Client: A proline sits at the start of a helix in my target, the chloroplast pyridoxal reductase PLR1 of Arabidopsis thaliana. What suits a nanobody aimed at the surface around it?

The target is: CSNNTSNITTFKPLKLPLFWPWQKVKMGPLSVSPMGFGTWAWGNQLLWGYQTSMDDQLQQAFELALENGINLFDTADSYGTGRLNGQSERLLGKFIKESQGLKGKQNEVVVATKFAAYPWRLTSGQFVNACRASLDRLQIDQLGIGQLHWSTASYAPLQELVLWDGLVQMYEKGLVRAVGVSNYGPQQLVKIHDYLKTRGVPLCSAQVQFSLLSMGKEQLEIKSICDELGIRLISYSPLGLGMLTGKYSSSKLPTGPRSLLFRQILPGLEPLLLALSEIAKKRGKTMPQVAINWCICKGTVPIPGIKSVRHVEDNLGALGWKLTNDEQLQLEYAAKESPKSMIQNIFQTR

The starting nanobody is: QVQLVETGGGLVQPGGSLRLSCTASGFTFSNWAMHWVRQAPGKGLEYLSGITPSGGTTSYADSVKGRFTISRDNAKNTLYLQMNSLQPDDTAVYFCARETYQWLYKDFFDYWGQGTQVTVSS

Folding the sequences together gives this model.
């Protein structure tokens, strides 16, 4: 009989962590990595070019994030183009279930999802059922964070109270470990915080567009309120749909529908892009790493998207270091001098 | 209620031209960027072109640049796509779509028309 010894593994050197356990961030009862990842691109055919042939690379990117200590992953029940509705949640659930590194430890991943304020969600029971449907797609028994995706205060204030009661019920039934909101402005954020508090439910997170392209007076006020009330701010679109990467110019636009937006905004960002480039060169970092690090330095938890292993590798380089106060002020000054910025989400309330 | 209705599709020979129209109702059309997207048989959605609310800026996918022209008439609440030099691989259902500023809502577009069929065949 032949002796089969050809599969002997090689010796691996020790790998230092990108961040230490004490650098994790408190989010209510949760301890999360200082950066998470968003899954909006998972199933988004039009904006992000999703095809099912990408699933293996997305899975590898997910595993790379886990191997480097990331435990926060943000999704939504509305993510997925057309017939792929809910696909982002299905993929995340599949990757968690299939992960070798998580075998027996799946509950150490903090899954955050969002429930759309659809007009047919008119009872708290219907909203709780949306959460149960998300749990089914994710193949998990409990969410880390259940989030109301936007406020209906401006057009359906009675619906909003029903949705708030739904969040209370999700918490009381143990379907979520923590409750959050997305796209809430300063006034409405205080109102939901107080409403939930009287019902014994802490509001643990608020998620808004927050970046060097979205740091105006209202966003800073939201951040200040979050700090005062003990709410952790999660920053979405920390790279401005790719505008802060240095990858694009007036002569090199992204493919797809982003090209129209980039043609309107990117030419007005020169002061900011130059400051990002200068600091990136000085620190031996990439422009995305500097932009994401800025969000971390502001006390937010950014959730850049997962699109490929290469993108995750780059984004992980935002960890393990900090911009100086002078570098932060330089970036903020350059952002204020730039004649353009990102338009705020139309669902964000006052 | 927001409604988008595409017209102008049909059968055309290779090298021919068609002009698609998308009539909008239920919203202030002139405040919204608009786009064209197509889906060929058995394939995924393909982004084609976009136009700003004023009509002052346009963009095109490489596959149609130089052959297709997007335009709008805000007085008539109508979006257009002029398609020239059509080839068999342009055969698809063509949709107009309204851009949303809700980046994380679901997709970049919040409302779609029902589509109009364009068939390029000899």
């Amino acid at each position: 009989c032949s002796n089969n010894t050809s599969n002997i593994t090689t010796f691996k050197p020790l790998k230092l962590p990108l961040f230490w356990p004490w650098q994790k961030v408190k989010m209510g009862p949760l301890s999360v990595s200082p950066m998470g990842f968003g899954t909006w691109a998972w199933g988004n055919q039009l904006l992000w070019g999703y095809q099912t042939s990408m699933d293996d690379q997305l899975q590898q990117a997910f595993e790379l994030a886990l191997e480097n200590g990331i435990n926060l992953f943000d999704t939504a029940d509305s993510y997925g183009t057309g017939r792929l509705n809910g696909q982002s949640e299905r993929l995340l659930g599949k990757f968690i279930k299939e992960s070798q590194g998580l075998k027996g430890k799946q509950n150490e991943v903090v899954v955050a999802t969002k429930f759309a304020a659809y007009p047919w969600r008119l009872t708290s029971g219907q909203f709780v059922n949306a959460c149960r449907a998300s749990l089914d797609r994710l193949q998990i028994d409990q969410l880390g964070i259940g989030q109301l995706h936007w406020s209906t205060a401006s057009y359906a204030p009675l619906q909003e109270l029903v949705l708030w009661d739904g969040l209370v019920q999700m918490y009381e039934k143990g379907l979520v470990r923590a409750v959050g909101v997305s796209n809430y402005g300063p006034q409405q954020l205080v109102k939901i915080h107080d409403y939930l508090k009287t019902r014994g439910v802490p509001l643990c997170s608020a998620q808004v567009q927050f970046s060097l392209l979205s740091m105006g007076k209202e966003q800073l006020e939201i951040k200040s309120i979050c700090d005062e009330l003990g709410i952790r701010l999660i920053s979405y679109s920390p790279l401005g749909l790719g505008m802060l990467t240095g990858k694009y110019s007036s002569s090199k636009l992204p493919t797809g529908p982003r090209s129209l937006l980039f043609r309107q905004i990117l030419p007005g960002l020169e002061p900011l892009l130059l400051a990002l480039s200068e600091i990136a060169k000085k620190r031996g970092k990439t422009m995305p790493q500097v932009a994401i690090n800025w969000c971390i330095c502001k006390g937010t938890v950014p959730i850049p998207g997962i699109k490929s292993v290469r993108h995750v590798e780059d984004n992980l380089g935002a960890l393990g270091w900090k911009l100086t106060n002078d570098e932060q002020l330089q970036l903020e000054y350059a952002a204020k001098e730039s004649p353009k910025s990102m338009i705020q989400n139309i669902f964000q309330t006052r | 209620q927001v409604q988008l209705v595409e017209t102008g599709g049909g059968l055309v020979q290779p090298g021919g031209s068609l002009r698609l129209s998308c009539t909008a109702s239920g919203f202030t059309f002139s405040n919204w960027a608009m786009h064209w997207v197509r889906q060929a048989p058995g394939k995924g959605l393909e982004y084609l072109s976009g136009i700003t609310p004023s009509g002052g800026t346009t963009s095109y996918a490489d596959s149609v640049k130089g052959r297709f022209t997007i335009s709008r008439d805000n007085a008539k609440n109508t979006l257009y796509l002029q398609m020239n030099s059509l080839q068999p691989d342009d055969t698809a259902v063509y949709f107009c779509a309204r851009e949303t500023y809700q980046w994380l809502y679901k997709d970049f577009f919040d409302y779609w028309g029902q589509g109009t069929q364009v068939t390029v065949s000899s």

Consultant: We can compare each swap with the parent sequence, meaning the best design so far. All structures and changes in binding here are computed, not measured. Numbering runs sequentially along each chain and follows no antibody scheme.

Client: The first trial is Phe108Met, in the binder's CDR3 loop. How does it fare?

Consultant: It ranks about the same, so the parent sequence stands. Met108 lies against the target's Leu46 and Pro257, but the starting design has no reliable placement on the target, leaving no old contacts to compare.

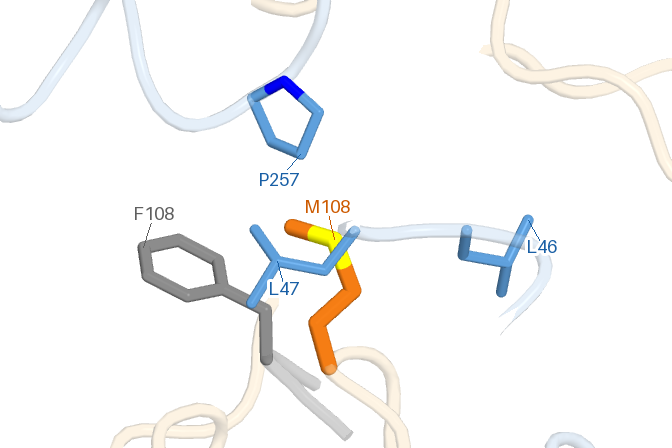
Phe108Met near target Leu46, Leu47 and Pro257, with the old side chain gray, the new one orange and target residues blue. Each close-up shows one of several predicted models, with close polar atoms joined by dashes; a bond that most other predictions lack is treated as absent in the text.

Client: What about Ile51Val, in CDR2?

Consultant: That ranks worse and is dropped. Valine is one carbon smaller, but neither version docks convincingly, so contacts cannot explain the difference.

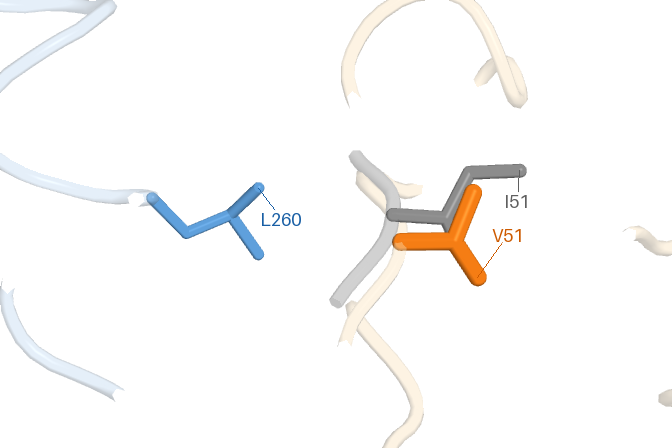
Ile51Val, shown with target Leu260.

Client: And Lys106Asn, in CDR3?

Consultant: It also ranks worse, and lysine stays. A long, positive side chain becomes a short, neutral amide. With both placements uncertain, I cannot say whether length or charge matters.

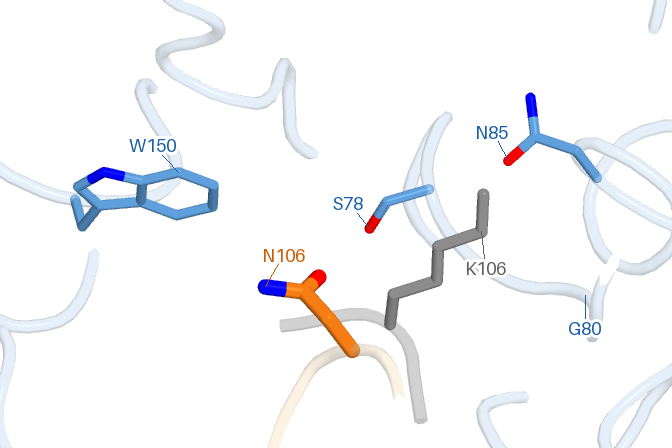
Lys106Asn with target Ser78, Gly80, Asn85 and Trp150.

Client: What does Phe108Trp do?

Consultant: This swap ranks far better and enters the parent sequence. The previously unsettled binder now has a defined position, with Trp108 against the target's Leu47, Leu241, Pro257, Arg258 and Leu261. Its broad indole ring probably fills this largely hydrophobic patch more fully than phenylalanine or methionine can.

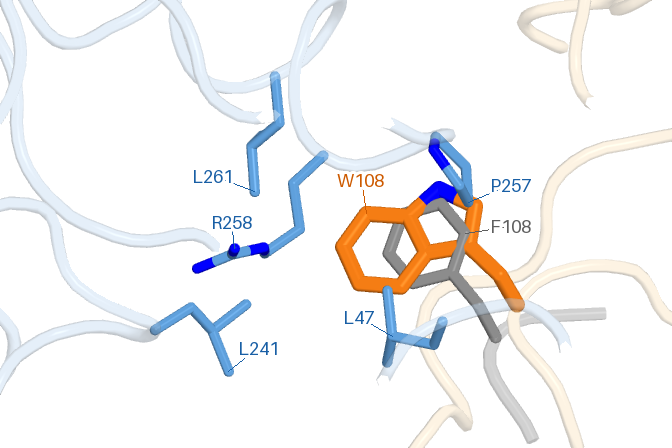
Phe108Trp among target Leu47, Leu241, Pro257, Arg258 and Leu261.

Client: How about Tyr47Lys, in the binder's framework?

Consultant: It ranks far worse and is discarded. Tyr47 rests on the target's Gly256 and Pro257, whereas the lysine variant has no dependable placement. A flexible, charged chain seems a poor substitute for a flat ring on that surface.

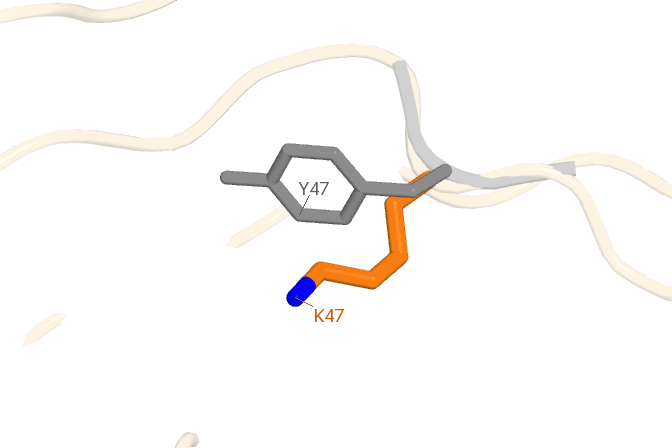
Tyr47Lys, with the old binder laid onto the new pose and no target residue near enough to draw.

Client: Back in CDR3, what comes of Leu104Ile?

Consultant: The ranking is essentially unchanged, so leucine remains. Leu104 touches target Tyr236 and hydrogen bonds through its backbone to target His149. Isoleucine keeps Tyr236 and adds target Asn345, but loses that bond. Elsewhere, binder Val37 and Leu45 reach target Leu46, and binder Thr57 moves from target Gln264 to Leu260. The gains and losses may simply cancel.

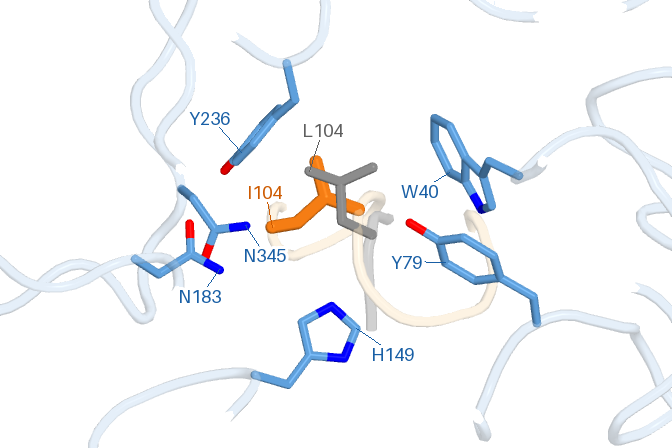
Leu104Ile with target Trp40, Tyr79, His149, Tyr236 and Asn345.

Client: And Leu104Gly at the same position?

Consultant: Glycine ranks better and is carried forward alongside Trp108. The packing on target Tyr236 goes, but the backbone now hydrogen bonds to target Tyr79 as well as His149. Binder Tyr101 gains a backbone-to-backbone bond with target Ile346, which binder Trp32 also touches. Binder Trp103 reaches target Leu261, while binder Trp112 leaves target Leu46. My inference is that glycine lets the loop settle in a way that bulkier leucine and isoleucine do not.

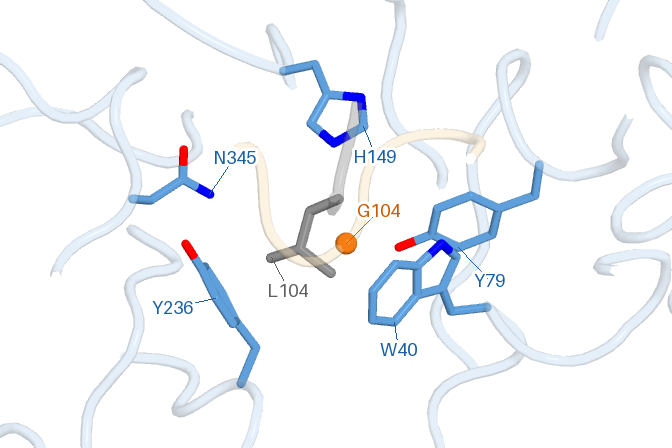
Leu104Gly beside target Trp40, Tyr79, His149, Tyr236 and Asn345.

Client: Where does Tyr47Val land?

Consultant: It ranks far worse, so tyrosine is retained. The parent's contact with target Gly256 and Pro257 gives way to an uncertain arrangement. Valine is uncharged, which suggests that lysine's charge was not the whole problem.

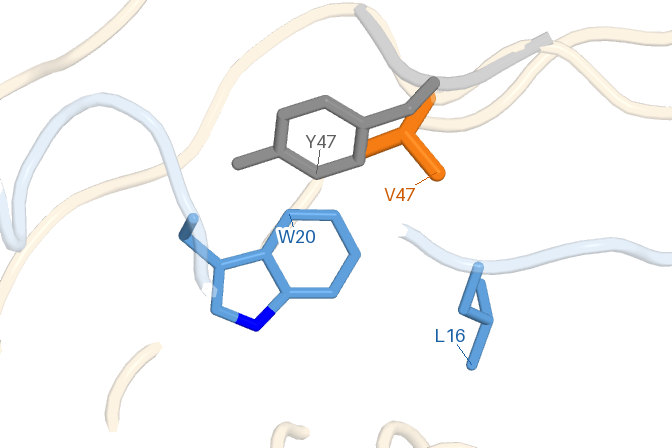
Tyr47Val with target Leu16 and Trp20, the old binder overlaid on the new pose.

Client: What about Tyr47Met?

Consultant: This trial ranks far worse too, and the parent sequence holds. Again the binder cannot be placed with confidence. Methionine is hydrophobic and longer than valine, so covering target Gly256 and Pro257 appears to take more than a greasy chain, most likely an aromatic face.

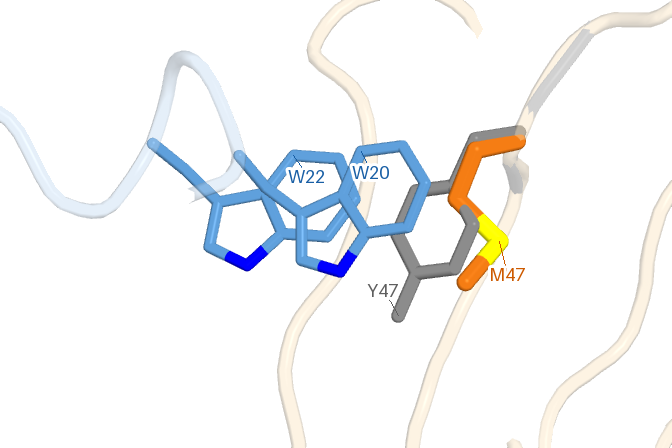
Tyr47Met with target Trp20 and Trp22, the old binder overlaid on the new pose.

Client: How does Phe109Ser, in CDR3, compare?

Consultant: Serine ranks far worse and is not kept. Phe109 presses against the target's Leu46 and Pro257, and without it no clear binding arrangement emerges. A small polar side chain presumably leaves those nonpolar surfaces uncovered.

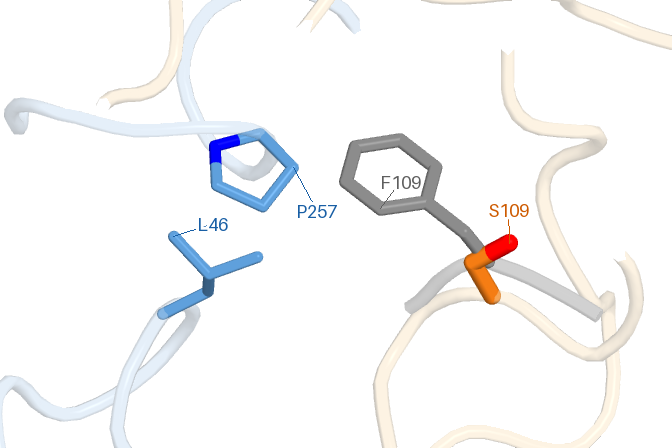
Phe109Ser next to target Leu46 and Pro257.

Client: What happens with Tyr47Trp?

Consultant: It ranks better, joining Gly104 and Trp108 in the parent sequence. Trp47 sits on target Gly256 and Pro257, just as tyrosine does. Binder His35 now meets Pro257 too, and binder Trp112 regains target Leu46, though binder Gln102 loses target Ile346. Taken with lysine, valine and methionine, this suggests that the position needs an aromatic ring and benefits from a wider one. Such rings often stack well on proline.

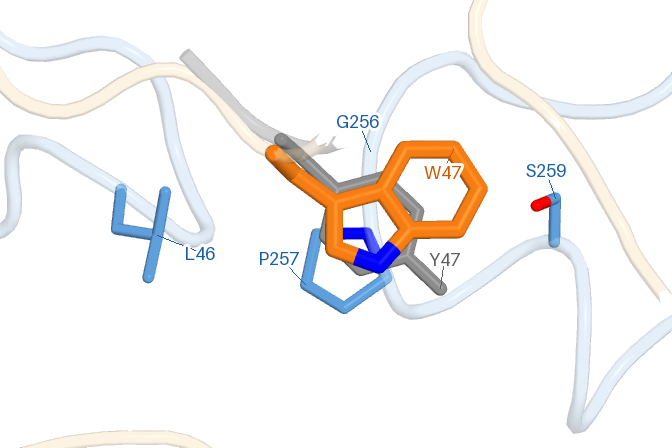
Tyr47Trp with target Leu46, Gly256, Pro257 and Ser259.

Client: And Gly50Val, in CDR2?

Consultant: That one ranks far worse, so glycine stays. Gly50 only grazes target Leu260, and the valine variant has no trustworthy placement. There may be no room for a branched side chain, or the backbone may need glycine's flexibility.

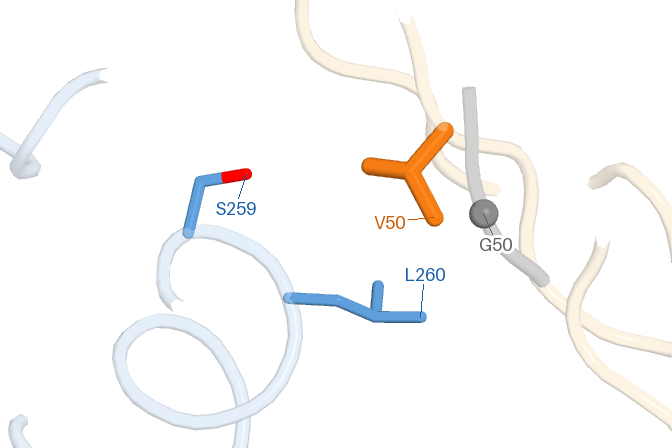
Gly50Val near target Ser259 and Leu260.

Client: How does Lys106Thr turn out?

Consultant: Threonine ranks worse and is set aside. Lys106 lies against target Ser78, with a backbone hydrogen bond to target Asn44. Thr106 has neither contact, its backbone bonding to target Trp40 instead. Binder Trp103 gains packing on target Gln209 and Met342, but loses target Leu261 and its bond to the backbone of target Ile343. Binder Ser59 loses its packing on target Ser259, and binder Lys65 comes near the similarly charged target Arg263. Since asparagine also ranks worse, lysine's reach or charge may help seat the loop.

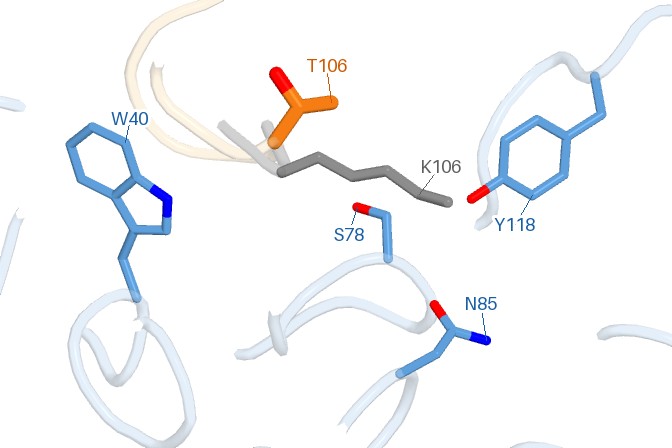
Lys106Thr with target Trp40, Ser78, Asn85 and Tyr118.

Client: What about Tyr101Phe, in CDR3?

Consultant: The two rank about level, and tyrosine is kept. Both touch target Ile343 and make the backbone bond with target Ile346, while phenylalanine adds target Leu261. Binder Gln102 regains Ile346. Binder Trp103 picks up target Gln209 and Met342, but gives up its bond to Ile343 and its packing on target Asn345. The tyrosine hydroxyl seems to matter little.

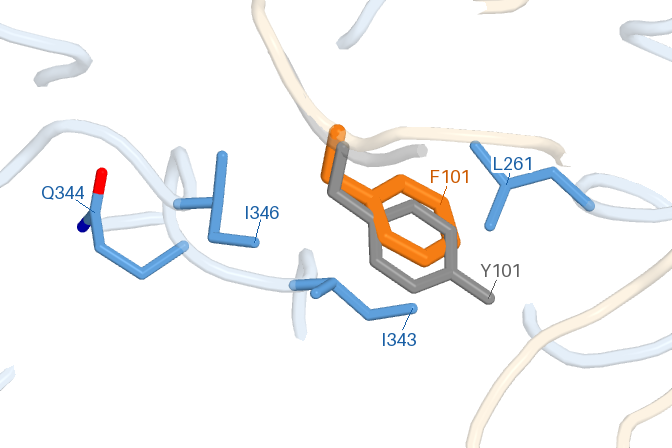
Tyr101Phe with target Leu261, Ile343, Gln344 and Ile346.

Client: Which design comes out on top?

Consultant: Tyr47Trp/Leu104Gly/Phe108Trp, which ranks far better than the start and has a confidently predicted interface.

Its sequence is: QVQLVETGGGLVQPGGSLRLSCTASGFTFSNWAMHWVRQAPGKGLEWLSGITPSGGTTSYADSVKGRFTISRDNAKNTLYLQMNSLQPDDTAVYFCARETYQWGYKDWFDYWGQGTQVTVSS

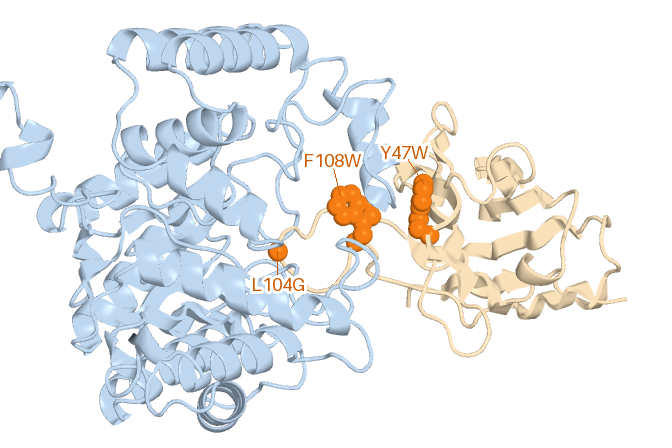
The whole final complex, with the target pale blue, the binder pale orange and the side chains changed by Tyr47Trp/Leu104Gly/Phe108Trp as orange spheres.

Client: So what does this target want from a binder?

Consultant: The predictions favor aromatic rings around target Pro257 and the nearby leucines: tryptophan at binder positions 47 and 108, and phenylalanine at 109. They also favor glycine at binder position 104, where the backbone makes the hydrogen bonds, and lysine at 106. Either tyrosine or phenylalanine serves at 101.

In the modelled complex, binder Trp103 hydrogen bonds to target Gln209 and lies against target Tyr236, Leu241 and Ile343, while binder Tyr105 nestles among target Tyr118, His149, Trp150 and Phe347. CDR2 meets the target helix between Ser259 and Gln264. These contacts look worth preserving, though no swap tests Trp103, Tyr105 or the main CDR2 contacts directly.

The predictions argue against lysine or non-aromatic hydrophobic side chains at binder position 47, a small polar one at 109, short polar ones at 106, and valine's bulk in place of glycine at 50.